# Tuning a nanobody against a TetR family regulator

The target is a TetR family transcriptional regulator C-terminal domain-containing protein from Alphaproteobacteria, possibly just one domain of it: MWRAAADEIVEDADPREALGSYIDTKMELARTRPYGSMVWANEIIQGAPIVQDYLETELRSWTEERVNVIHKWIAAGKIRPISPKHLLFTIWATTQHYADFKHQISTLNEGSDLNDAQWEETKQAVKELLLFGICH

The starting binder is a 113-residue nanobody: EVQLVESGGGVVQPGGSLRLSCVASRIDVSRYSMAWYRQTPGNQRDWLATIYSSGGTSYADSVKGRFTVSRDNAKNTVYLQMNSLRPEDTALYYCRDLLYGYWGQGTLVTVSS

Co-folded model of the target and the binder:
Amino acid sequence: MWRAAADEIVEDADPREALGSYIDTKMELARTRPYGSMVWANEIIQGAPIVQDYLETELRSWTEERVNVIHKWIAAGKIRPISPKHLLFTIWATTQHYADFKHQISTLNEGSDLNDAQWEETKQAVKELLLFGICH
Amino acid sequence: EVQLVESGGGVVQPGGSLRLSCVASRIDVSRYSMAWYRQTPGNQRDWLATIYSSGGTSYADSVKGRFTVSRDNAKNTVYLQMNSLRPEDTALYYCRDLLYGYWGQGTLVTVSS
Repeated sequence: MWRAAADEIVEDADPREALGSYIDTKMELARTRPYGSMVWANEIIQGAPIVQDYLETELRSWTEERVNVIHKWIAAGKIRPISPKHLLFTIWATTQHYADFKHQISTLNEGSDLNDAQWEETKQAVKELLLFGICH
Repeated sequence: EVQLVESGGGVVQPGGSLRLSCVASRIDVSRYSMAWYRQTPGNQRDWLATIYSSGGTSYADSVKGRFTVSRDNAKNTVYLQMNSLRPEDTALYYCRDLLYGYWGQGTLVTVSS
């Protein structure tokens, strides 16, 4: 599921477009497929009793490849210096919150899920917050 | 579930042009990023181009200036215009949605020298 979303981060891509698209995708998956994210989050909180091999192989490998792409963007002056790993962690934490804490969000939104207009506003706010200081 | 159908492949001489189409269903091509890849036998699929929801585009260096990705939102279709084709462009070409990661079946392009 999230692997496909992650393939947008490649060396030749424009960083603002690629990172913006990745954030949009993560937000849309949080809205349309929240329960898979919730199951994942619960598994990880418990120390990954079932998925530890995946963390140590596929997720680690994917993460390292994306970290290398972001390093190359920084070296080419395409984005401002930032820890690539912490950028990815922040994107995951911010976007996945809208799936993993869906009930809390609904409760704080007058008992209702975010509607289409509220969702679009949220996506733009997350992109603005995460990308303002790193993209030109 | 998302379905992507590529078409427009064929045999073309070096220097020629082709336009590939990718008709999508159950995903709105105007709202999510769509990408083109290609694959030769025994190799992994290589990213070629992305059209983002913003309308912006990115290209692999190997095709920049020769290939153009575009979309027609009314037809829910993404295009790849391929110009100045070379024998090394011979491959199976796929479109991919970047929301869920579905692939089309591919369309074969052969550039005969």

The site is mostly helical and rich in acids, including the target's Asp7, Glu8, Glu17 and Glu28. Among them lie the small Ala4, Ala18 and Ser21 and the hydrophobic Leu29, while loops supply Val10, Asp12, Ala13 and Arg33.

Every structure and every verdict on binding here comes from computation, not experiment. Each candidate is built from the best design so far, called the reference, and compared with it. Residues are numbered sequentially along each chain, not by an antibody scheme.

## CDR2 and the tip of CDR3

The first candidate carries Y59W in CDR2, where the binder's Tyr59 only grazes the target's Asp12. The predicted effect is negative. Tryptophan makes no more of that contact, and the binder's Trp47 and Ser58 lose interactions with the target's Asp12–Asp14 stretch. Those losses may not be the cause, since contacts with the target's Glu8 appear at the same time.

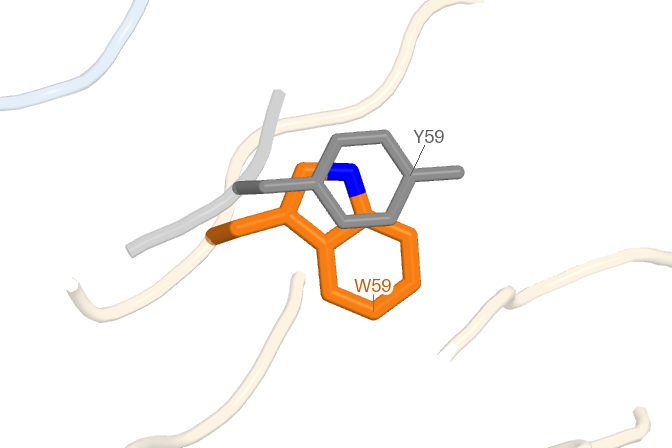
Y59W, with no target residue near enough to draw; close-ups show old side chains in gray, new ones in orange and target residues in blue. These views use one predicted model apiece and draw its polar contacts as dashes; the description keeps to bonds found in a majority of the models.

Next, S54Q comes with L99P. Ser54 in CDR2 hydrogen-bonds to the target's Glu17, and Leu99 in CDR3 rests against its Thr25, Glu28 and Leu29. Predicted affinity increases, and this becomes the reference. Both new residues touch the target only lightly, but the binder's Ser33 gains a hydrogen bond to Glu8 and its Tyr37 meets Asp7. A small shift in fit may be responsible, and neither change can be credited alone.

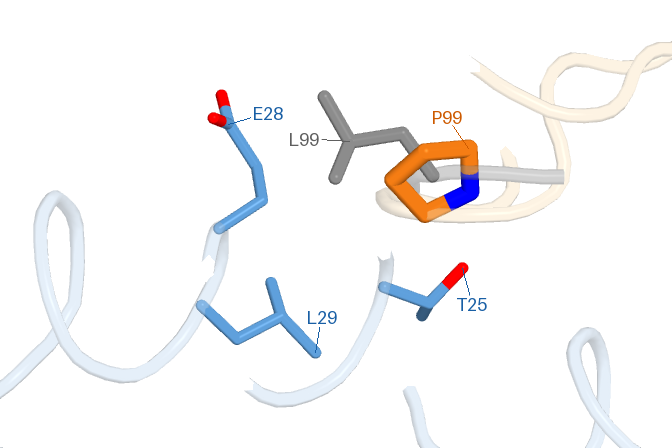
L99P beside the target's Thr25, Glu28 and Leu29.

## CDR1 and the target's Glu28

Y32D and Q54G arrive together. The binder's Tyr32 lies against the target's Asp24 and Glu28 and hydrogen-bonds to the latter, while Gln54 skims Glu17 and Lys127. The modelled interaction gets much weaker, with no reliable placement of the nanobody. An aspartate facing acids is a plausible culprit, though the glycine may contribute.

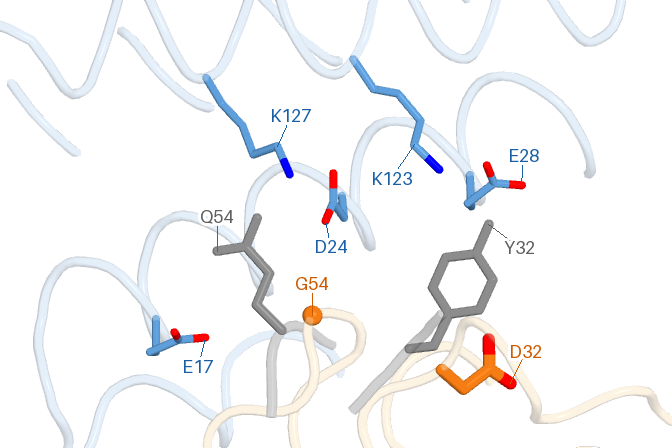
Y32D and Q54G, with the target's Glu17, Asp24, Glu28, Lys123 and Lys127.

Y32I replaces the same tyrosine, the hydrogen-bond partner of the target's Glu28, with a branched hydrocarbon. This candidate is predicted to bind more weakly. Isoleucine still leans on Glu28, but it cannot make the hydrogen bond and no longer covers Asp24. Tyrosine probably suits this spot by offering both a broad ring and a hydroxyl.

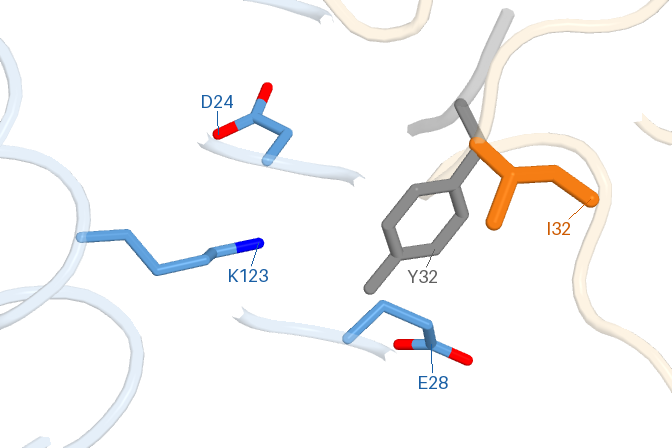
Y32I near the target's Asp24, Glu28 and Lys123.

## The Asp12 loop and the flanks of CDR3

S58D puts a negative charge where CDR2's Ser58 sits against the target's Asp12 and Ala13. A large predicted loss follows, and the binding mode becomes uncertain. Repulsion from Asp12 could explain it, as could a shortage of room for the larger side chain.

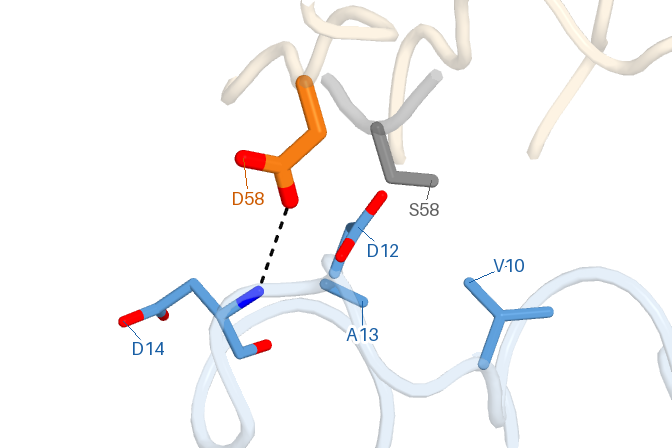
S58D beside the target's Val10, Asp12, Ala13 and Asp14.

At the base of CDR3, R96I removes an arginine that contacts the target's Ala4 and, in the starting design, formed a salt bridge with Asp7. Predicted affinity decreases sharply, leaving no dependable model of the complex. Arginine's reach and positive charge probably suit this acidic surface in a way isoleucine cannot.

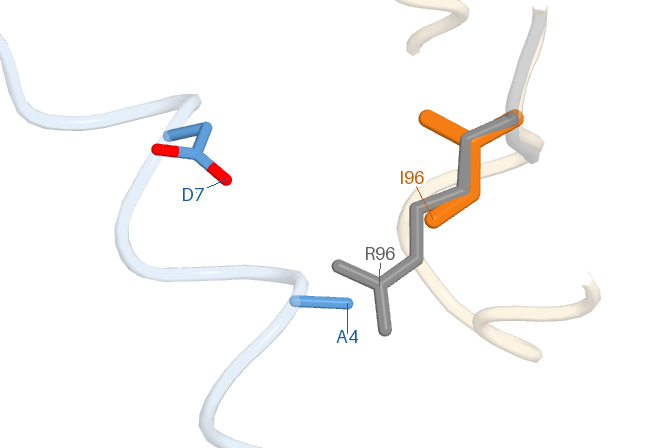
R96I overlaid on the reference pose, with the target's Ala4 and Asp7.

Further along CDR3, Y100S is paired with G101E. Tyr100 hydrogen-bonds to the target's Glu28 and Thr32 and lies against Glu28, Leu29 and Arg33, whereas Gly101 just brushes Ala4. The predicted effect is strongly negative. Ser100 keeps no consistent contact, although Glu101 forms a salt bridge with the target's Arg33. That ion pair apparently cannot replace a well-seated ring, but the two changes are not tested separately.

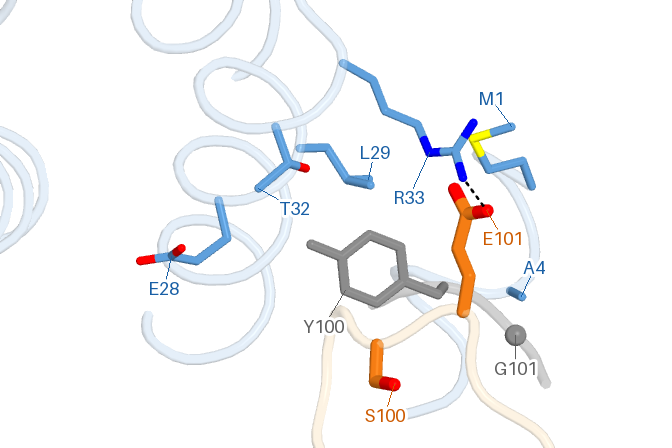
Y100S and G101E among the target's Ala4, Glu28, Leu29, Thr32 and Arg33.

## Facing the helix from Glu17 to Leu29

G56K adds a long, positive side chain to CDR2's Gly56, whose backbone hydrogen-bonds to the target's Glu17. The modelled interaction weakens greatly, and no convincing pose emerges. Lysine looks like a natural partner for glutamate, but the backbone contact may need the close approach or unusual geometry that glycine allows.

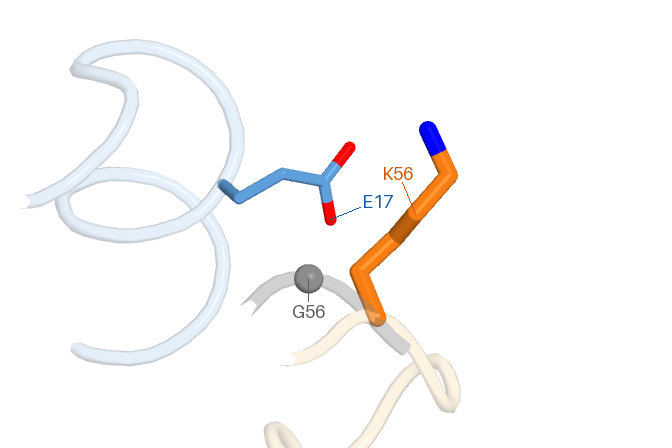
G56K next to the target's Glu17.

P99K brings lysine to CDR3, where Pro99 lightly touches the target's Met1, Thr25, Glu28 and Leu29. The result is a heavy predicted loss, without a trustworthy pose. Despite the nearby Glu28, the surface around Thr25 and Leu29 seems to favor a nonpolar partner.

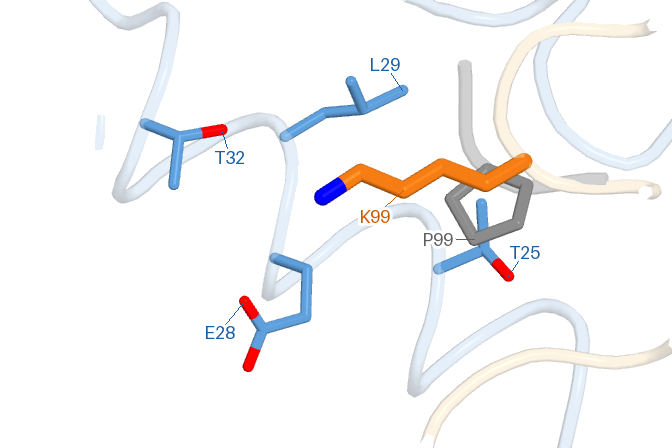
P99K with the target's Thr25, Glu28, Leu29 and Thr32.

Y52W enlarges a CDR2 ring. Tyr52 nestles among the target's Glu8, Ala13, Glu17, Ala18 and Ser21, and hydrogen-bonds to the Glu8 backbone. Predicted affinity decreases. Tryptophan covers the same residues but lacks that bond, and the binder's Ser33 also lets go of Glu8. New contacts from Gln54 do not compensate, suggesting that tyrosine's size and hydroxyl fit the spot better.

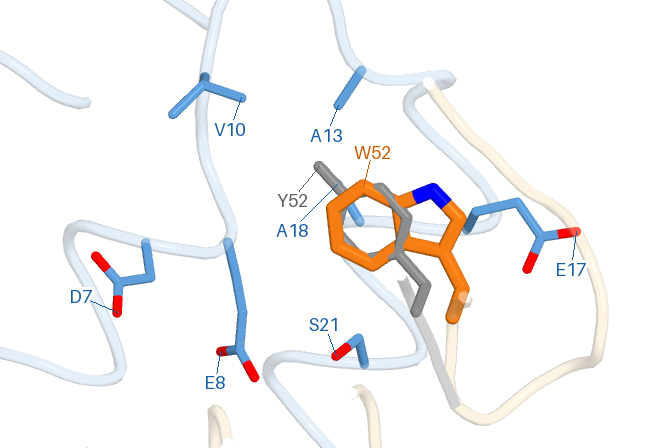
Y52W among the target's Glu8, Ala13, Glu17, Ala18 and Ser21.

Another candidate combines G56L and R96Y, altering the glycine bonded to the target's Glu17 and the arginine against its Ala4. It is predicted to bind far more weakly, and its position on the target is unresolved. Each site has already fared poorly with a different replacement, so either change could be responsible.

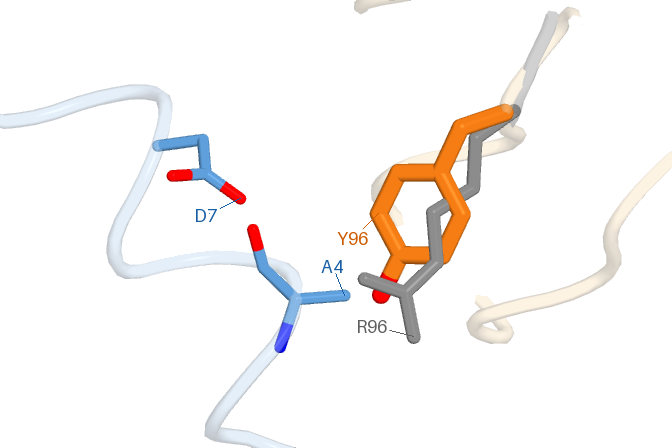
R96Y overlaid on the reference pose, near the target's Ala4 and Asp7.

## Around the target's Glu8 and Ala13

S58A strips the hydroxyl from the binder's Ser58, which rests on the target's Asp12 and Ala13. The modelled interaction gets stronger, so this is the new reference. Alanine keeps the same neighbors, and a methyl group may simply sit more comfortably against Ala13. Elsewhere, Arg96 regains its salt bridge with Asp7 and Tyr102 hydrogen-bonds to the target's Arg33, while the binder's Ser33 releases Glu8.

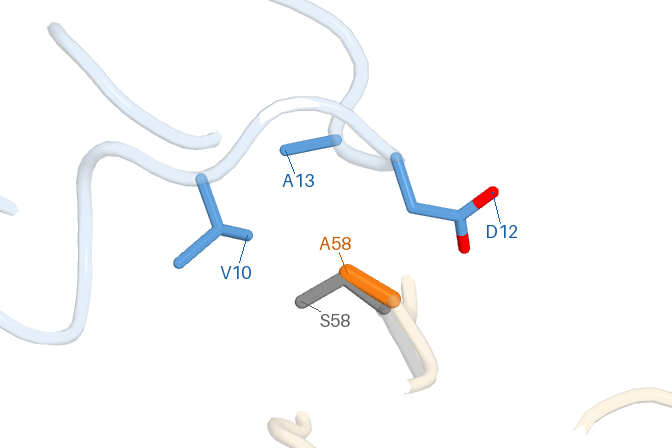
S58A against the target's Val10, Asp12 and Ala13.

S33A makes the same swap in CDR1, where Ser33 hydrogen-bonds to the target's Ser21. Predicted affinity is essentially unchanged, and the reference stays. Alanine makes only faint contact with Glu8 and Ser21, so the lost hydrogen bond seems to be worth little.

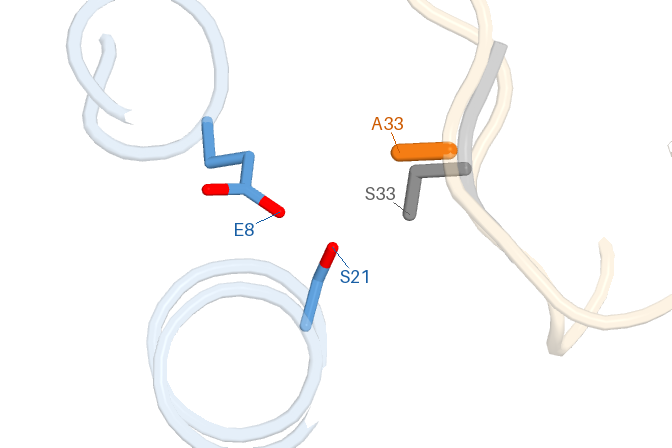
S33A near the target's Glu8 and Ser21.

Y32D and Y52D turn two binder rings into acids: Tyr32, bonded to the target's Glu28, and Tyr52, lodged between its Glu8 and Glu17. The predicted loss is severe, and the model cannot settle on a pose. Removing aromatic surface and adding negative charge beside glutamates probably both hurt, though each change's share is unknown.

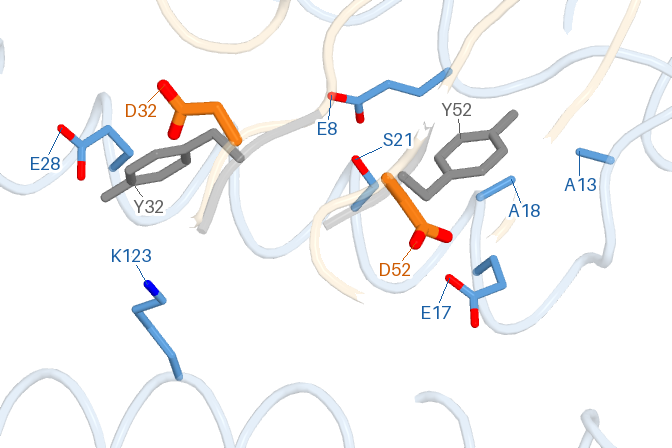
Y52D and Y32D overlaid on the reference pose, with the target's Glu8, Glu17, Ser21 and Glu28.

## Positions 56, 99 and 58

G56E returns to the binder glycine whose backbone bonds to the target's Glu17. The predicted effect is strongly negative, with no credible docking arrangement. Like charges may repel here, but lysine fared badly too, so charge is unlikely to be the whole story.

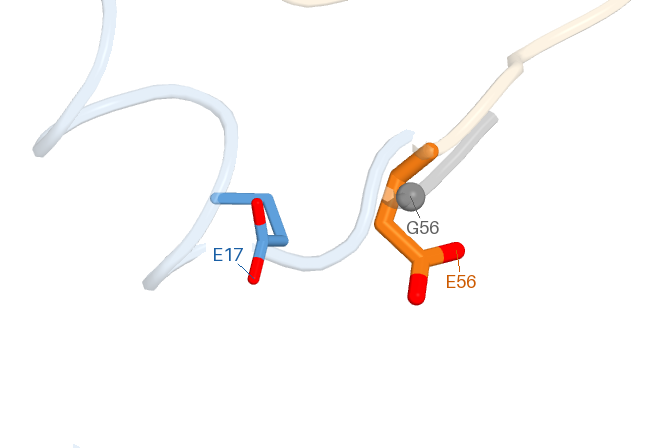
G56E beside the target's Glu17.

G56D tries a shorter acid at that same backbone contact with Glu17. Predicted affinity falls steeply, and the placement is again uncertain. With long, short, positive and negative replacements all disfavored, the simplest inference is that this position needs glycine itself.

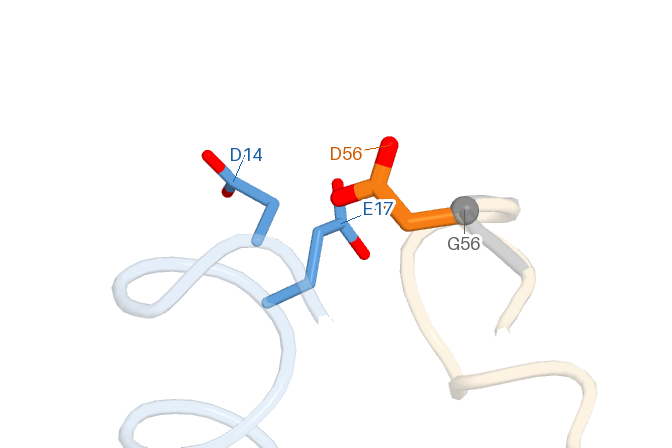
G56D overlaid on the reference pose, near the target's Asp14 and Glu17.

P99L restores the original CDR3 residue in place of a proline that only skirts the target's Ala4, Thr25, Glu28 and Leu29. This brings a predicted gain and becomes the reference. Leucine settles against Thr25, Glu28 and Leu29, probably filling space that proline leaves open, and the gain comes even though the binder's Arg96 loses its salt bridge. In hindsight, the earlier paired improvement may have owed more to S54Q, although that change is never tested alone.

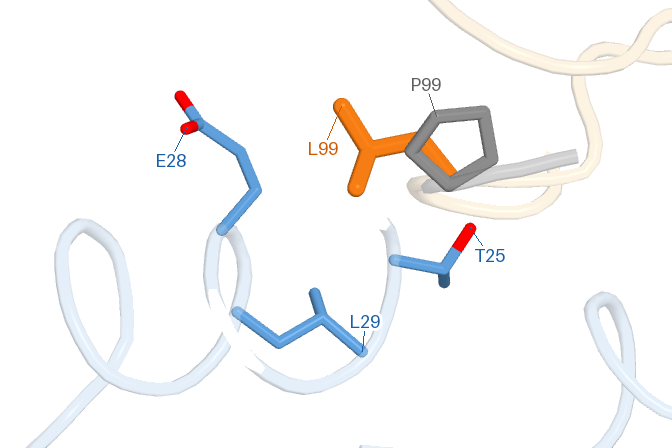
P99L against the target's Thr25, Glu28 and Leu29.

A58F places a large ring where the binder's Ala58 meets the target's Asp12 and Ala13. The modelled interaction gets far weaker, and no well-defined complex results. Since alanine outperforms serine while aspartate and phenylalanine both do poorly, space here appears tight.

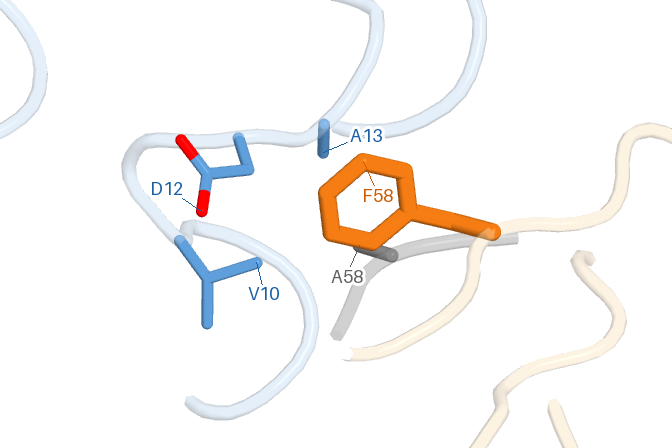
A58F beside the target's Val10, Asp12 and Ala13.

## What this target wants from a binder

The best design overall differs from the start by only S54Q and S58A. It is predicted to bind far more tightly, with a confidently modelled interface.

Its sequence is: EVQLVESGGGVVQPGGSLRLSCVASRIDVSRYSMAWYRQTPGNQRDWLATIYSQGGTAYADSVKGRFTVSRDNAKNTVYLQMNSLRPEDTALYYCRDLLYGYWGQGTLVTVSS

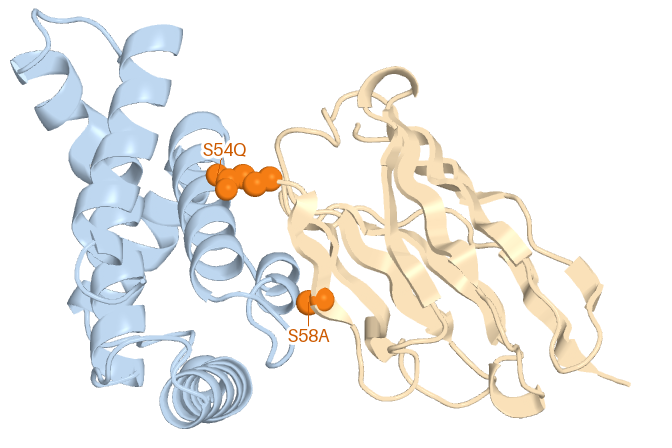
The final complex, with the target in pale blue, the binder in pale orange and side chains that differ from the start as orange spheres.

The predictions favor tyrosines that both pack and hydrogen-bond: the binder's Tyr32 at the target's Glu28, Tyr52 between Glu8 and Glu17, and probably Tyr100 beside Leu29 and Thr32. They also favor leucine at binder position 99, to cover the target's Thr25 and Leu29, and arginine at 96, near Ala4 and Asp7.

In CDR2, small residues matter just as much, with glycine preferred at 56 for the backbone bond to Glu17 and alanine at 58 against the Asp12 loop. Gln54 is worth keeping, though its own contribution is unproven, and binder position 33 accepts serine or alanine.

The predictions argue against new acids facing this acidic site, bulk at 56 or 58, and tryptophan at 52 or 59. Positive charge is no shortcut either, as lysine is strongly disfavored at both 56 and 99. At those positions, the fit of the residue appears to matter more than an opposite charge.